# Fitting a nanobody to the DnaA helix-turn-helix domain

The nanobody covers a mostly helical surface on its target, the helix-turn-helix domain of a DnaA protein from Hyphomicrobiales. One helix presents acidic side chains and an arginine, next to a hydrophobic patch of phenylalanine, valine, leucine and isoleucine. The binder meets this surface mainly through its CDR3 loop.

Target sequence: MNRLNEDELYELSFRVCIAVVKESFNHIPVERIISPNHGEFDAYLARQIVLHLLVHEFGLVRTRIGKLIEVRRTALNASIRTIDNRLDDEDFAAQYRLWASRAKDLYLDKLAEAA

Starting nanobody: QVQLVESGGGSVQAGGSLRLSCAASGSISSFKAVAWFRQAPGKGREGVAVINKGAVLSDAVKGRFTISQDNAKNTLYLQMNSLKPEDTAMYYCAATTILISGSTVFNDENYYYWGQGTQVTVSS

Structure prediction before any mutation:
């Protein structure tokens, strides 16, 4: 039985995507993935991957994501296009599928009410 | 980039008062929520007080603690009155830039900015 409302499901989706992507960017604190500084290319990439997972793997609505983490629509759309282009590389695509699979598994684990 | 630094902790006898401060290195008003959490030895971290749209206090501290912020000084405060030994804990300032629901304001997993903590010890 799912006891989370829609806002809580968006919060959970964001947390699990962050946690999974951070495993590959362990040197970057979560707050820098959420709000990268200028010139922090790894942090920007991690953020773009998180945004892409939320939209394409979790099916979340872009305007609602923008409210959750204060990302502009144009920046969100640009992030999606950047990751779409990177997915043409077979090594990146393989890694992306691992992030997506792990995020979905973690999400389902967190949704479970079992003690 | 925003750093949170707590101060004002210390030792006090039961019934006493302390005021904790949390200085932010950036604009505190840009956060969607700012909060105090605490962790006693051997226990999990628990919410104490949050400002999101308004102040919310945990049941354990209602009537004794007050949370406030001064946006001009970029500082979050926790006024702690009528302190009890059970209030002994490491107190943490926390903040988030994501929009969190009222039912999750005390879920520490939604907070991504944390201070190092300040110890409060209440002796009988």
């Amino acid at each position: 039985m799912n006891r989370l409302n829609e806002d809580e499901l968006y919060e959970l989706s964001f947390r699990v995507c962050i946690a999974v992507v951070k495993e590959s960017f362990n040197h970057i604190p979560v707050e820098r993935i959420i709000s990268p500084n200028h010139g922090e290319f790894d942090a920007y990439l991690a953020r773009q991957i998180v945004l892409h997972l939320l939209v394409h793997e979790f099916g979340l609505v872009r305007t609602r994501i923008g409210k959750l983490i204060e990302v502009r629509r144009t920046a969100l759309n640009a992030s999606i296009r950047t990751i779409d282009n990177r997915l043409d590389d077979e090594d990146f695509a393989a890694q992306y599928r691992l992030w997506a699979s792990r995020a979905k598994d973690l999400y389902l684990d967190k949704l479970a009410e079992a003690a | 980039q925003v750093q949170l630094v707590e101060s004002g902790g210390g030792s006090v006898q039961a019934g006493g008062s302390l005021r904790l401060s949390c200085a932010a290195s950036g604009s505190i008003s840009s956060f969607k929520a700012v909060a105090w959490f605490r962790q006693a030895p051997g226990k999990g971290r628990e919410g104490v007080a949050v400002i999101n749209k308004g102040a919310v206090l945990s049941d354990a501290v209602k009537g004794r603690f007050t949370i406030s912020q001064d946006n001009a000084k970029n500082t979050l405060y926790l006024q702690m009155n009528s302190l009890k030994p059970e209030d002994t804990a490491m107190y943490y300032c926390a903040a988030t830039t994501i929009l969190i629901s009222g039912s999750t304001v005390f879920n520490d997993e939604n907070y991504y900015y944390w201070g190092q903590g300040t110890q409060v010890t209440v002796s009988s």

All structures and binding outcomes here are computed predictions, and none comes from an experiment. Residues are numbered sequentially along each chain, not by an antibody scheme. Each design is built on the running best and compared with it.

## I100N and N110Q

What happens when CDR3 takes a polar side chain in I100N and a longer amide in N110Q?

The design is predicted to bind far worse, and the start remains the running best. Binder I100 rests against target E11, while binder N110 hydrogen-bonds to target E11 and R15. The variant cannot be placed reliably, so any disruption of these contacts is an inference.

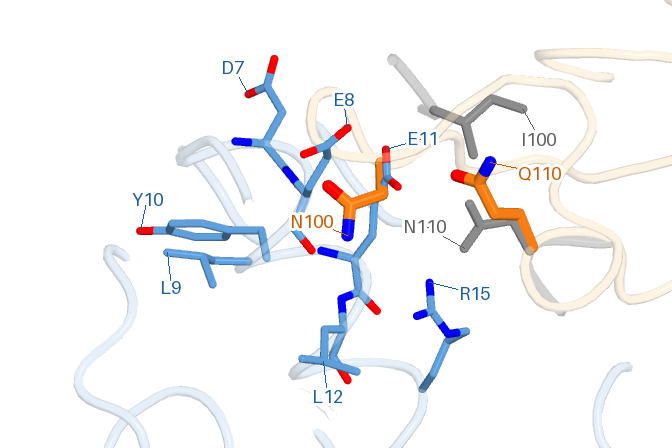
I100N and N110Q overlaid on the earlier pose near target E11 and R15, with old side chains gray, new ones orange and target residues blue. Here and below, any dashes link polar atoms that lie close in one sampled model; the description keeps to bonds found in a majority of the models.

## I98L and L99A

How does CDR3 respond when I98L moves a branch point and L99A trims its neighbor?

The pair is predicted to be helpful, and both changes are carried forward. Binder L98 keeps the isoleucine's packing against target F14 and I69 but gives up target L68. Binder A99 now packs there and retains the backbone hydrogen bond to L68, which needs no large side chain. The two may simply share the hydrophobic patch more comfortably.

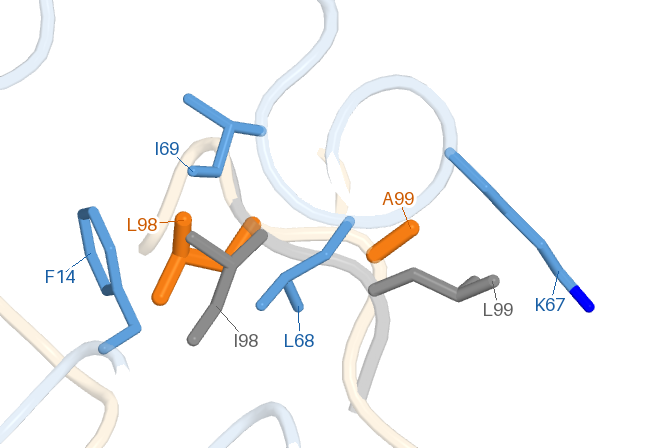
I98L and L99A beside target F14, L68 and I69.

## N110L and Y112S

Can CDR3 trade an amide for a hydrocarbon in N110L, and a ring for a small hydroxyl in Y112S?

These changes are predicted to destabilize the complex greatly and are dropped. No dependable pose emerges. Leucine cannot make the asparagine's hydrogen bonds to target E11 and R15, and serine is probably too short to cover target V30 and I34 as tyrosine does.

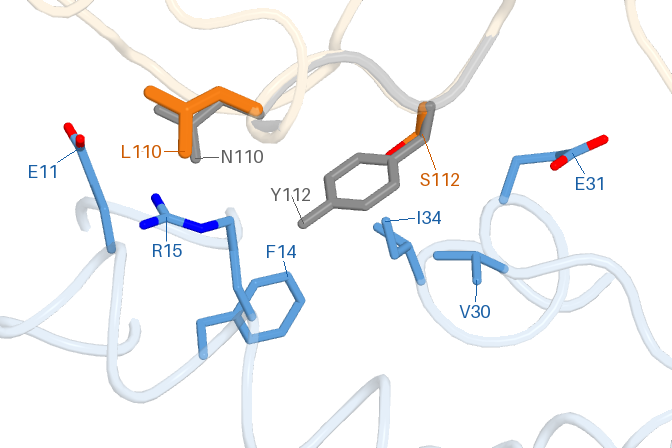
N110L and Y112S laid onto the earlier pose near target E11, R15, V30 and I34.

## K32R and S101F

What follows from K32R in CDR1 together with S101F in CDR3?

The result is far inferior by the score. Binder K32 forms a salt bridge with target E70, and binder S101 lies against target D7, its backbone hydrogen-bonded to target E11. Arginine preserves the charge, which casts suspicion on the bulky phenylalanine, but the variant's placement is too uncertain to tell.

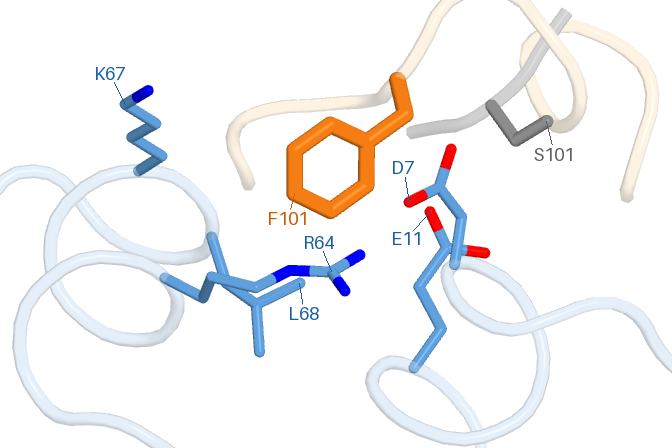
S101F with target D7, E11, K67 and L68.

## S101H and Y112W

How do the larger side chains of S101H and Y112W fare in CDR3?

They are predicted to be very harmful, leaving no trustworthy binding mode. Histidine may crowd the serine's place beside target D7, and tryptophan may sit differently from tyrosine on target V30 and I34. Their effects cannot be separated.

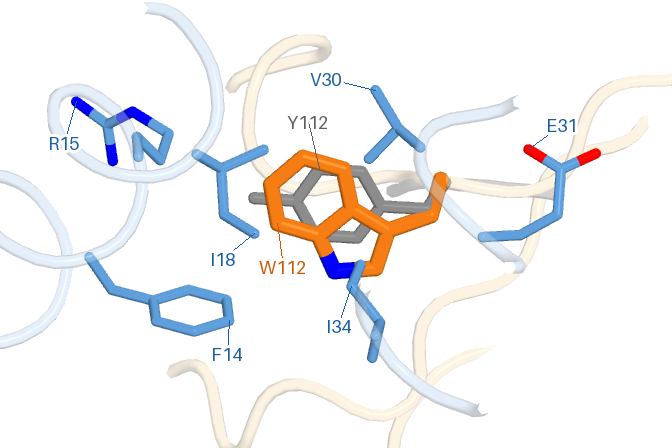
Y112W among target F14, V30 and I34.

## Y112K and Y113N

What if Y112K and Y113N replace the neighboring tyrosines at the end of CDR3?

Binding is predicted to be much worse. The binder's rings cover target V30, I34 and E31, and the variant finds no clear position. Neither lysine nor asparagine offers a broad, flat face, which this partly hydrophobic surface plausibly prefers.

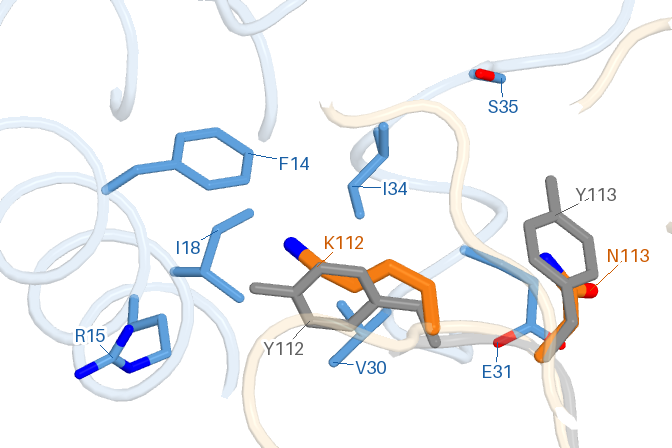
Y112K and Y113N superimposed on the earlier pose by target V30, E31 and I34.

## I100Y and E109W

What do the aromatic rings of I100Y and E109W do in CDR3?

Together they are predicted to destabilize the complex severely. Binder E109 forms a salt bridge with target R15 that tryptophan cannot reproduce, and tyrosine may not fit where binder I100 touches target E11. The new contacts are unresolved.

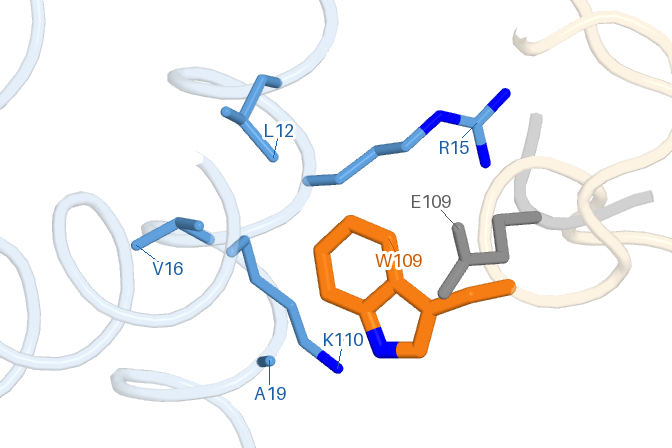
E109W near target L12, R15 and K110.

## E109D and Y113F

How much do E109D, which removes a methylene, and Y113F, which removes a hydroxyl, matter to CDR3?

This design is predicted to bind worse and is set aside. Binder F113 packs against target E31 as the tyrosine does. Binder D109 still touches target R15 but loses the salt bridge. The likeliest reading is that the acid needs glutamate's reach as well as its charge, although the missing hydroxyl could contribute.

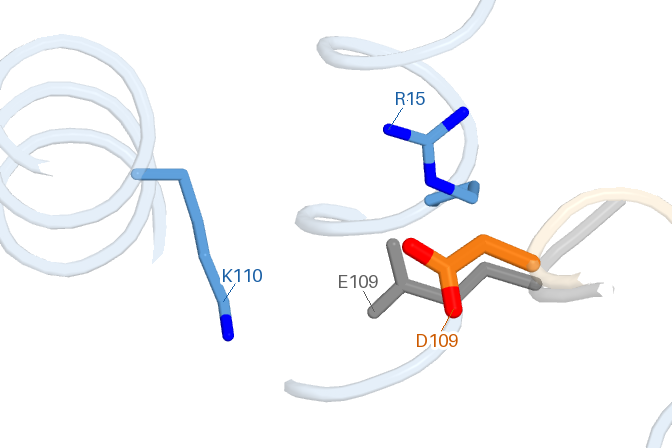
E109D with target R15 and K110.

## S101A and T104S

What comes of removing a hydroxyl with S101A and a methyl with T104S, where CDR3 faces the acidic helix?

The pair is predicted to stabilize the complex greatly, and it joins I98L and L99A in the running best. Binder A101 keeps the contact with target D7 and the backbone hydrogen bond to target E11, so neither requires the serine hydroxyl. Binder S104 still hydrogen-bonds to E11 but sheds the threonine's packing against target E8 and E11.

No new contact explains the gain. Smaller side chains may let the loop settle with less strain, and the credit belongs to the two changes jointly.

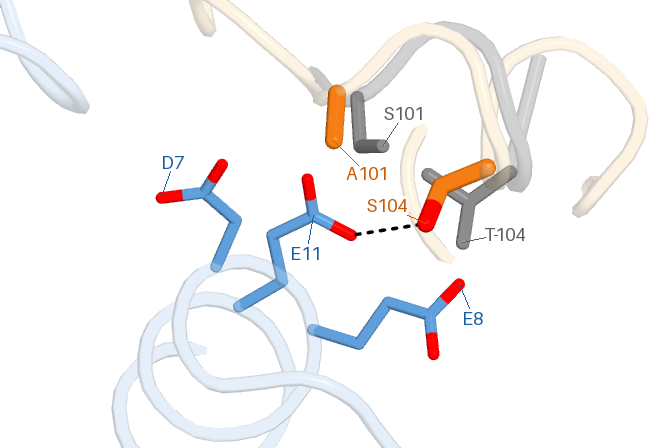
S101A and T104S facing target D7, E8 and E11.

## A101V and Y112A

What happens when A101V adds bulk to one part of CDR3 and Y112A removes it from another?

By the score, this design is far inferior to the new running best. Alanine probably cannot span target V30 and I34 as tyrosine does, and branched valine may disturb the backbone's approach to target E11. No reliable structure is available to check either idea.

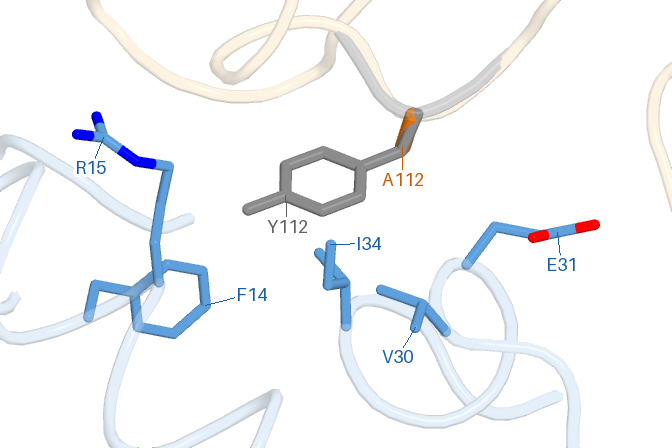
Y112A set on the earlier pose near target V30 and I34.

## S104N and E109D

How does the shorter acid of E109D fare alongside S104N?

The combination is predicted to be very harmful, and its pose is uncertain. Binder S104 hydrogen-bonds to target E11, and a larger amide may not match that geometry. Aspartate misses the salt bridge to target R15 in its earlier design and may do so again.

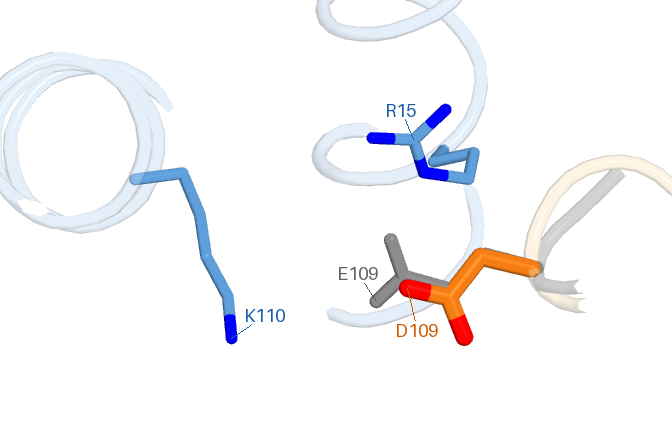
E109D beside target R15 and K110.

## S103R and Y112W

What results when S103R brings a positive charge to the acidic helix and Y112W enlarges a CDR3 ring?

The nanobody is predicted to bind far worse. Binder R103 exchanges the serine's hydrogen bonds to target N5 and E8 for a salt bridge with E8 and a hydrogen bond to the backbone of target R3. Binder W112 reaches target F14 as well as V30 and I34, and binder L98 gains target L68.

However, binder A101 loses its backbone hydrogen bond to target E11. The larger residues may shift the loop at a cost that the added contacts do not repay.

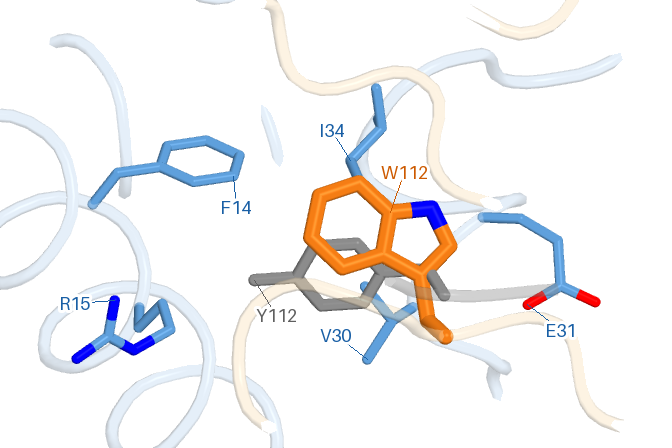
Y112W against target F14, V30 and I34.

## L98V and S104R

Does CDR3 suit a shorter hydrophobe, L98V, paired with a long cation, S104R?

These changes are predicted to be strongly destabilizing, with no settled placement. Valine may fall short of target F14 and I69, which leucine covers. Arginine complements the charge of target E11 but may not fit where the small serine hydrogen-bonds to it.

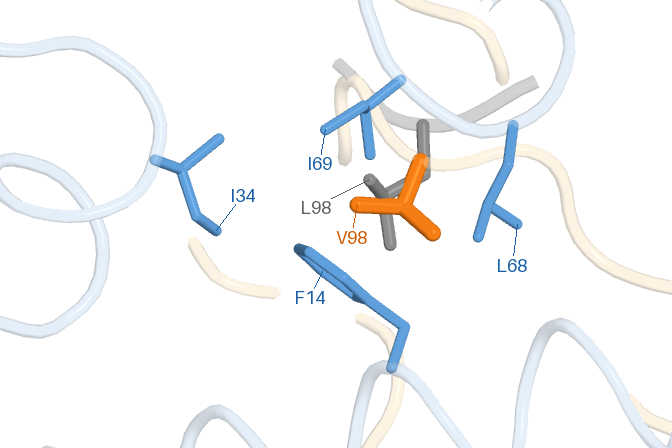
L98V near target F14, L68 and I69.

## A99V and S103G

What is the effect of enlarging one CDR3 side chain with A99V and removing another with S103G?

The design is much inferior by the score. Binder V99 keeps the backbone hydrogen bond to target L68 but packs against target E70 instead. Binder K32 also gains packing on E70, and binder L98 on L68. Binder G103, though, makes no lasting contact, and losing the serine's hydrogen bonds to target N5 and E8 may loosen the loop.

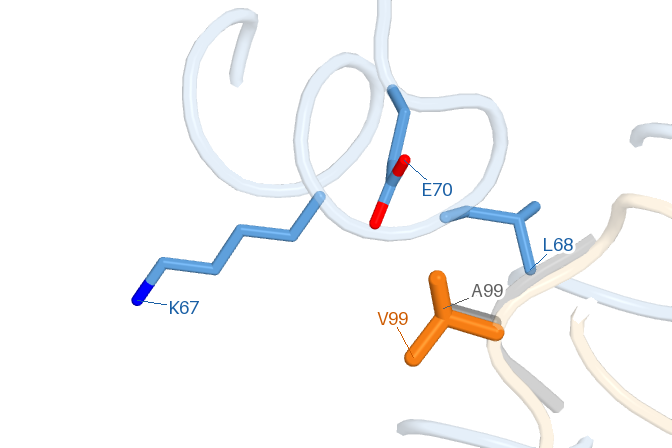
A99V with target K67, L68 and E70.

## N110D and Y113N

How do an added negative charge, N110D, and a small amide, Y113N, affect CDR3?

Much worse binding is predicted, and the geometry is left undefined. Binder N110 can both donate to target E11 and accept from target R15, whereas aspartate only accepts hydrogen bonds and may repel E11. Y113N also removes the ring that lies on target E31.

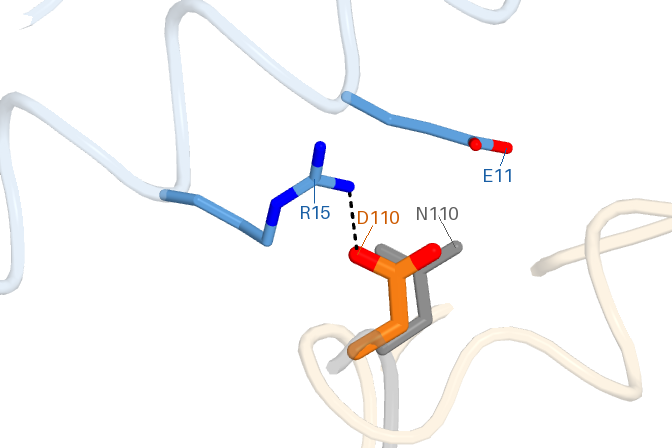
N110D with target E11 and R15.

## L98F and Y112L

Can an aromatic and an aliphatic position in CDR3 swap character through L98F and Y112L?

The swap is predicted to be highly harmful and yields no convincing pose. Binder L98 fits against target F14 and I69, and binder Y112 against target V30 and I34. Both replacements are hydrophobic, which suggests that shape also matters.

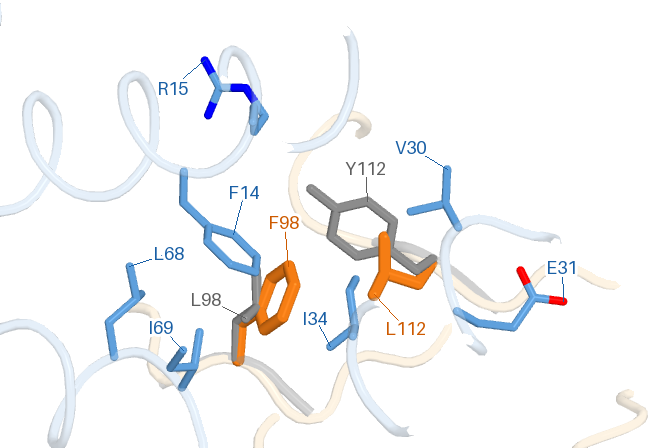
L98F and Y112L overlaid on the earlier pose near target F14, V30, I34 and I69.

## I100G and Y112F

What if CDR3 gives up a side chain in I100G and a hydroxyl in Y112F?

The changes are predicted to destabilize the complex greatly. Phenylalanine could in principle still cover target V30 and I34, while glycine removes the isoleucine's packing on target E11 and adds flexibility. That makes I100G the likelier cause, but without a credible pose or a separate test, Y112F is not cleared.

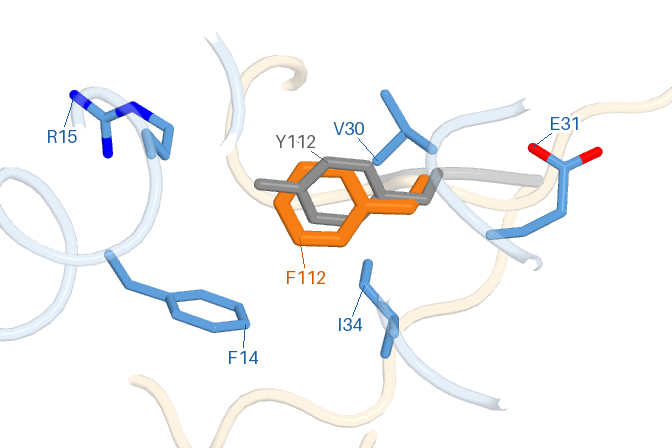
Y112F beside target V30, E31 and I34.

## S103V and Y113N

How does CDR3 take a nonpolar S103V together with a polar Y113N?

This design is predicted to bind far worse, so the running best stands. Binder N113 hydrogen-bonds to target E31 in place of ring packing, and binder E109 gains a salt bridge with target K110. Yet binder V103 only grazes target E8, without the serine's hydrogen bonds, and binder A101 loses its backbone bond to target E11. The losses along the acidic helix appear to outweigh the gains.

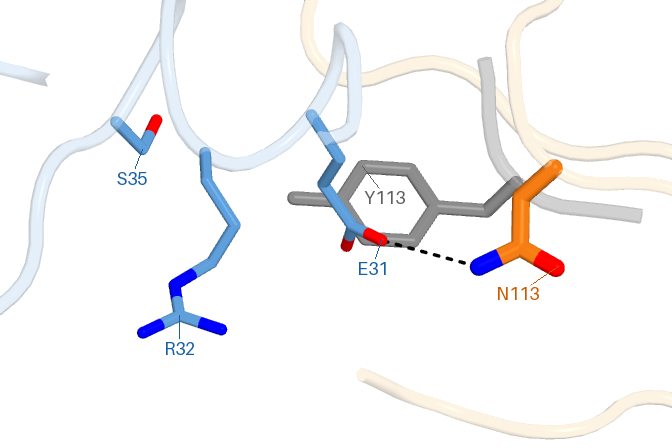
Y113N near target E31, R32 and S35.

## The overall best design

The best design carries I98L, L99A, S101A and T104S. It is predicted to bind far better than the start, with moderate confidence in the modelled interface.

Final sequence: QVQLVESGGGSVQAGGSLRLSCAASGSISSFKAVAWFRQAPGKGREGVAVINKGAVLSDAVKGRFTISQDNAKNTLYLQMNSLKPEDTAMYYCAATTLAIAGSSVFNDENYYYWGQGTQVTVSS

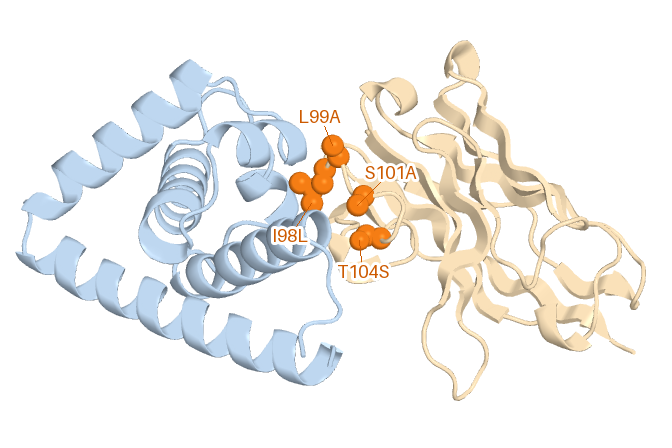
The whole final complex, with the target pale blue, the binder pale orange and the side chains that differ from the start as orange spheres.

## What this target wants from a binder

The predictions favor a CDR3 with compact side chains along the acidic helix. Target E11 is the hub, touching binder I100 and hydrogen-bonding with the binder's A101 backbone, S104 and N110. Binder S103 supplies a hydroxyl for target N5 and E8. Target R15 is best served by the neutral amide of binder N110 and the full reach of binder E109.

On the hydrophobic side, they favor binder L98 against target F14 and I69, a small A99 whose backbone bonds to target L68, and tyrosines at binder positions 112 and 113 over target V30, I34 and E31.

They disfavor bulk at binder positions 101 and 104, a shorter acid at 109, and replacement of I100, S103, N110 or either tyrosine. Because the changes come in pairs, each single-position preference is an inference. Overall, the predictions favor preserving the hydrogen bonds around target E8 and E11 over adding contacts at their expense.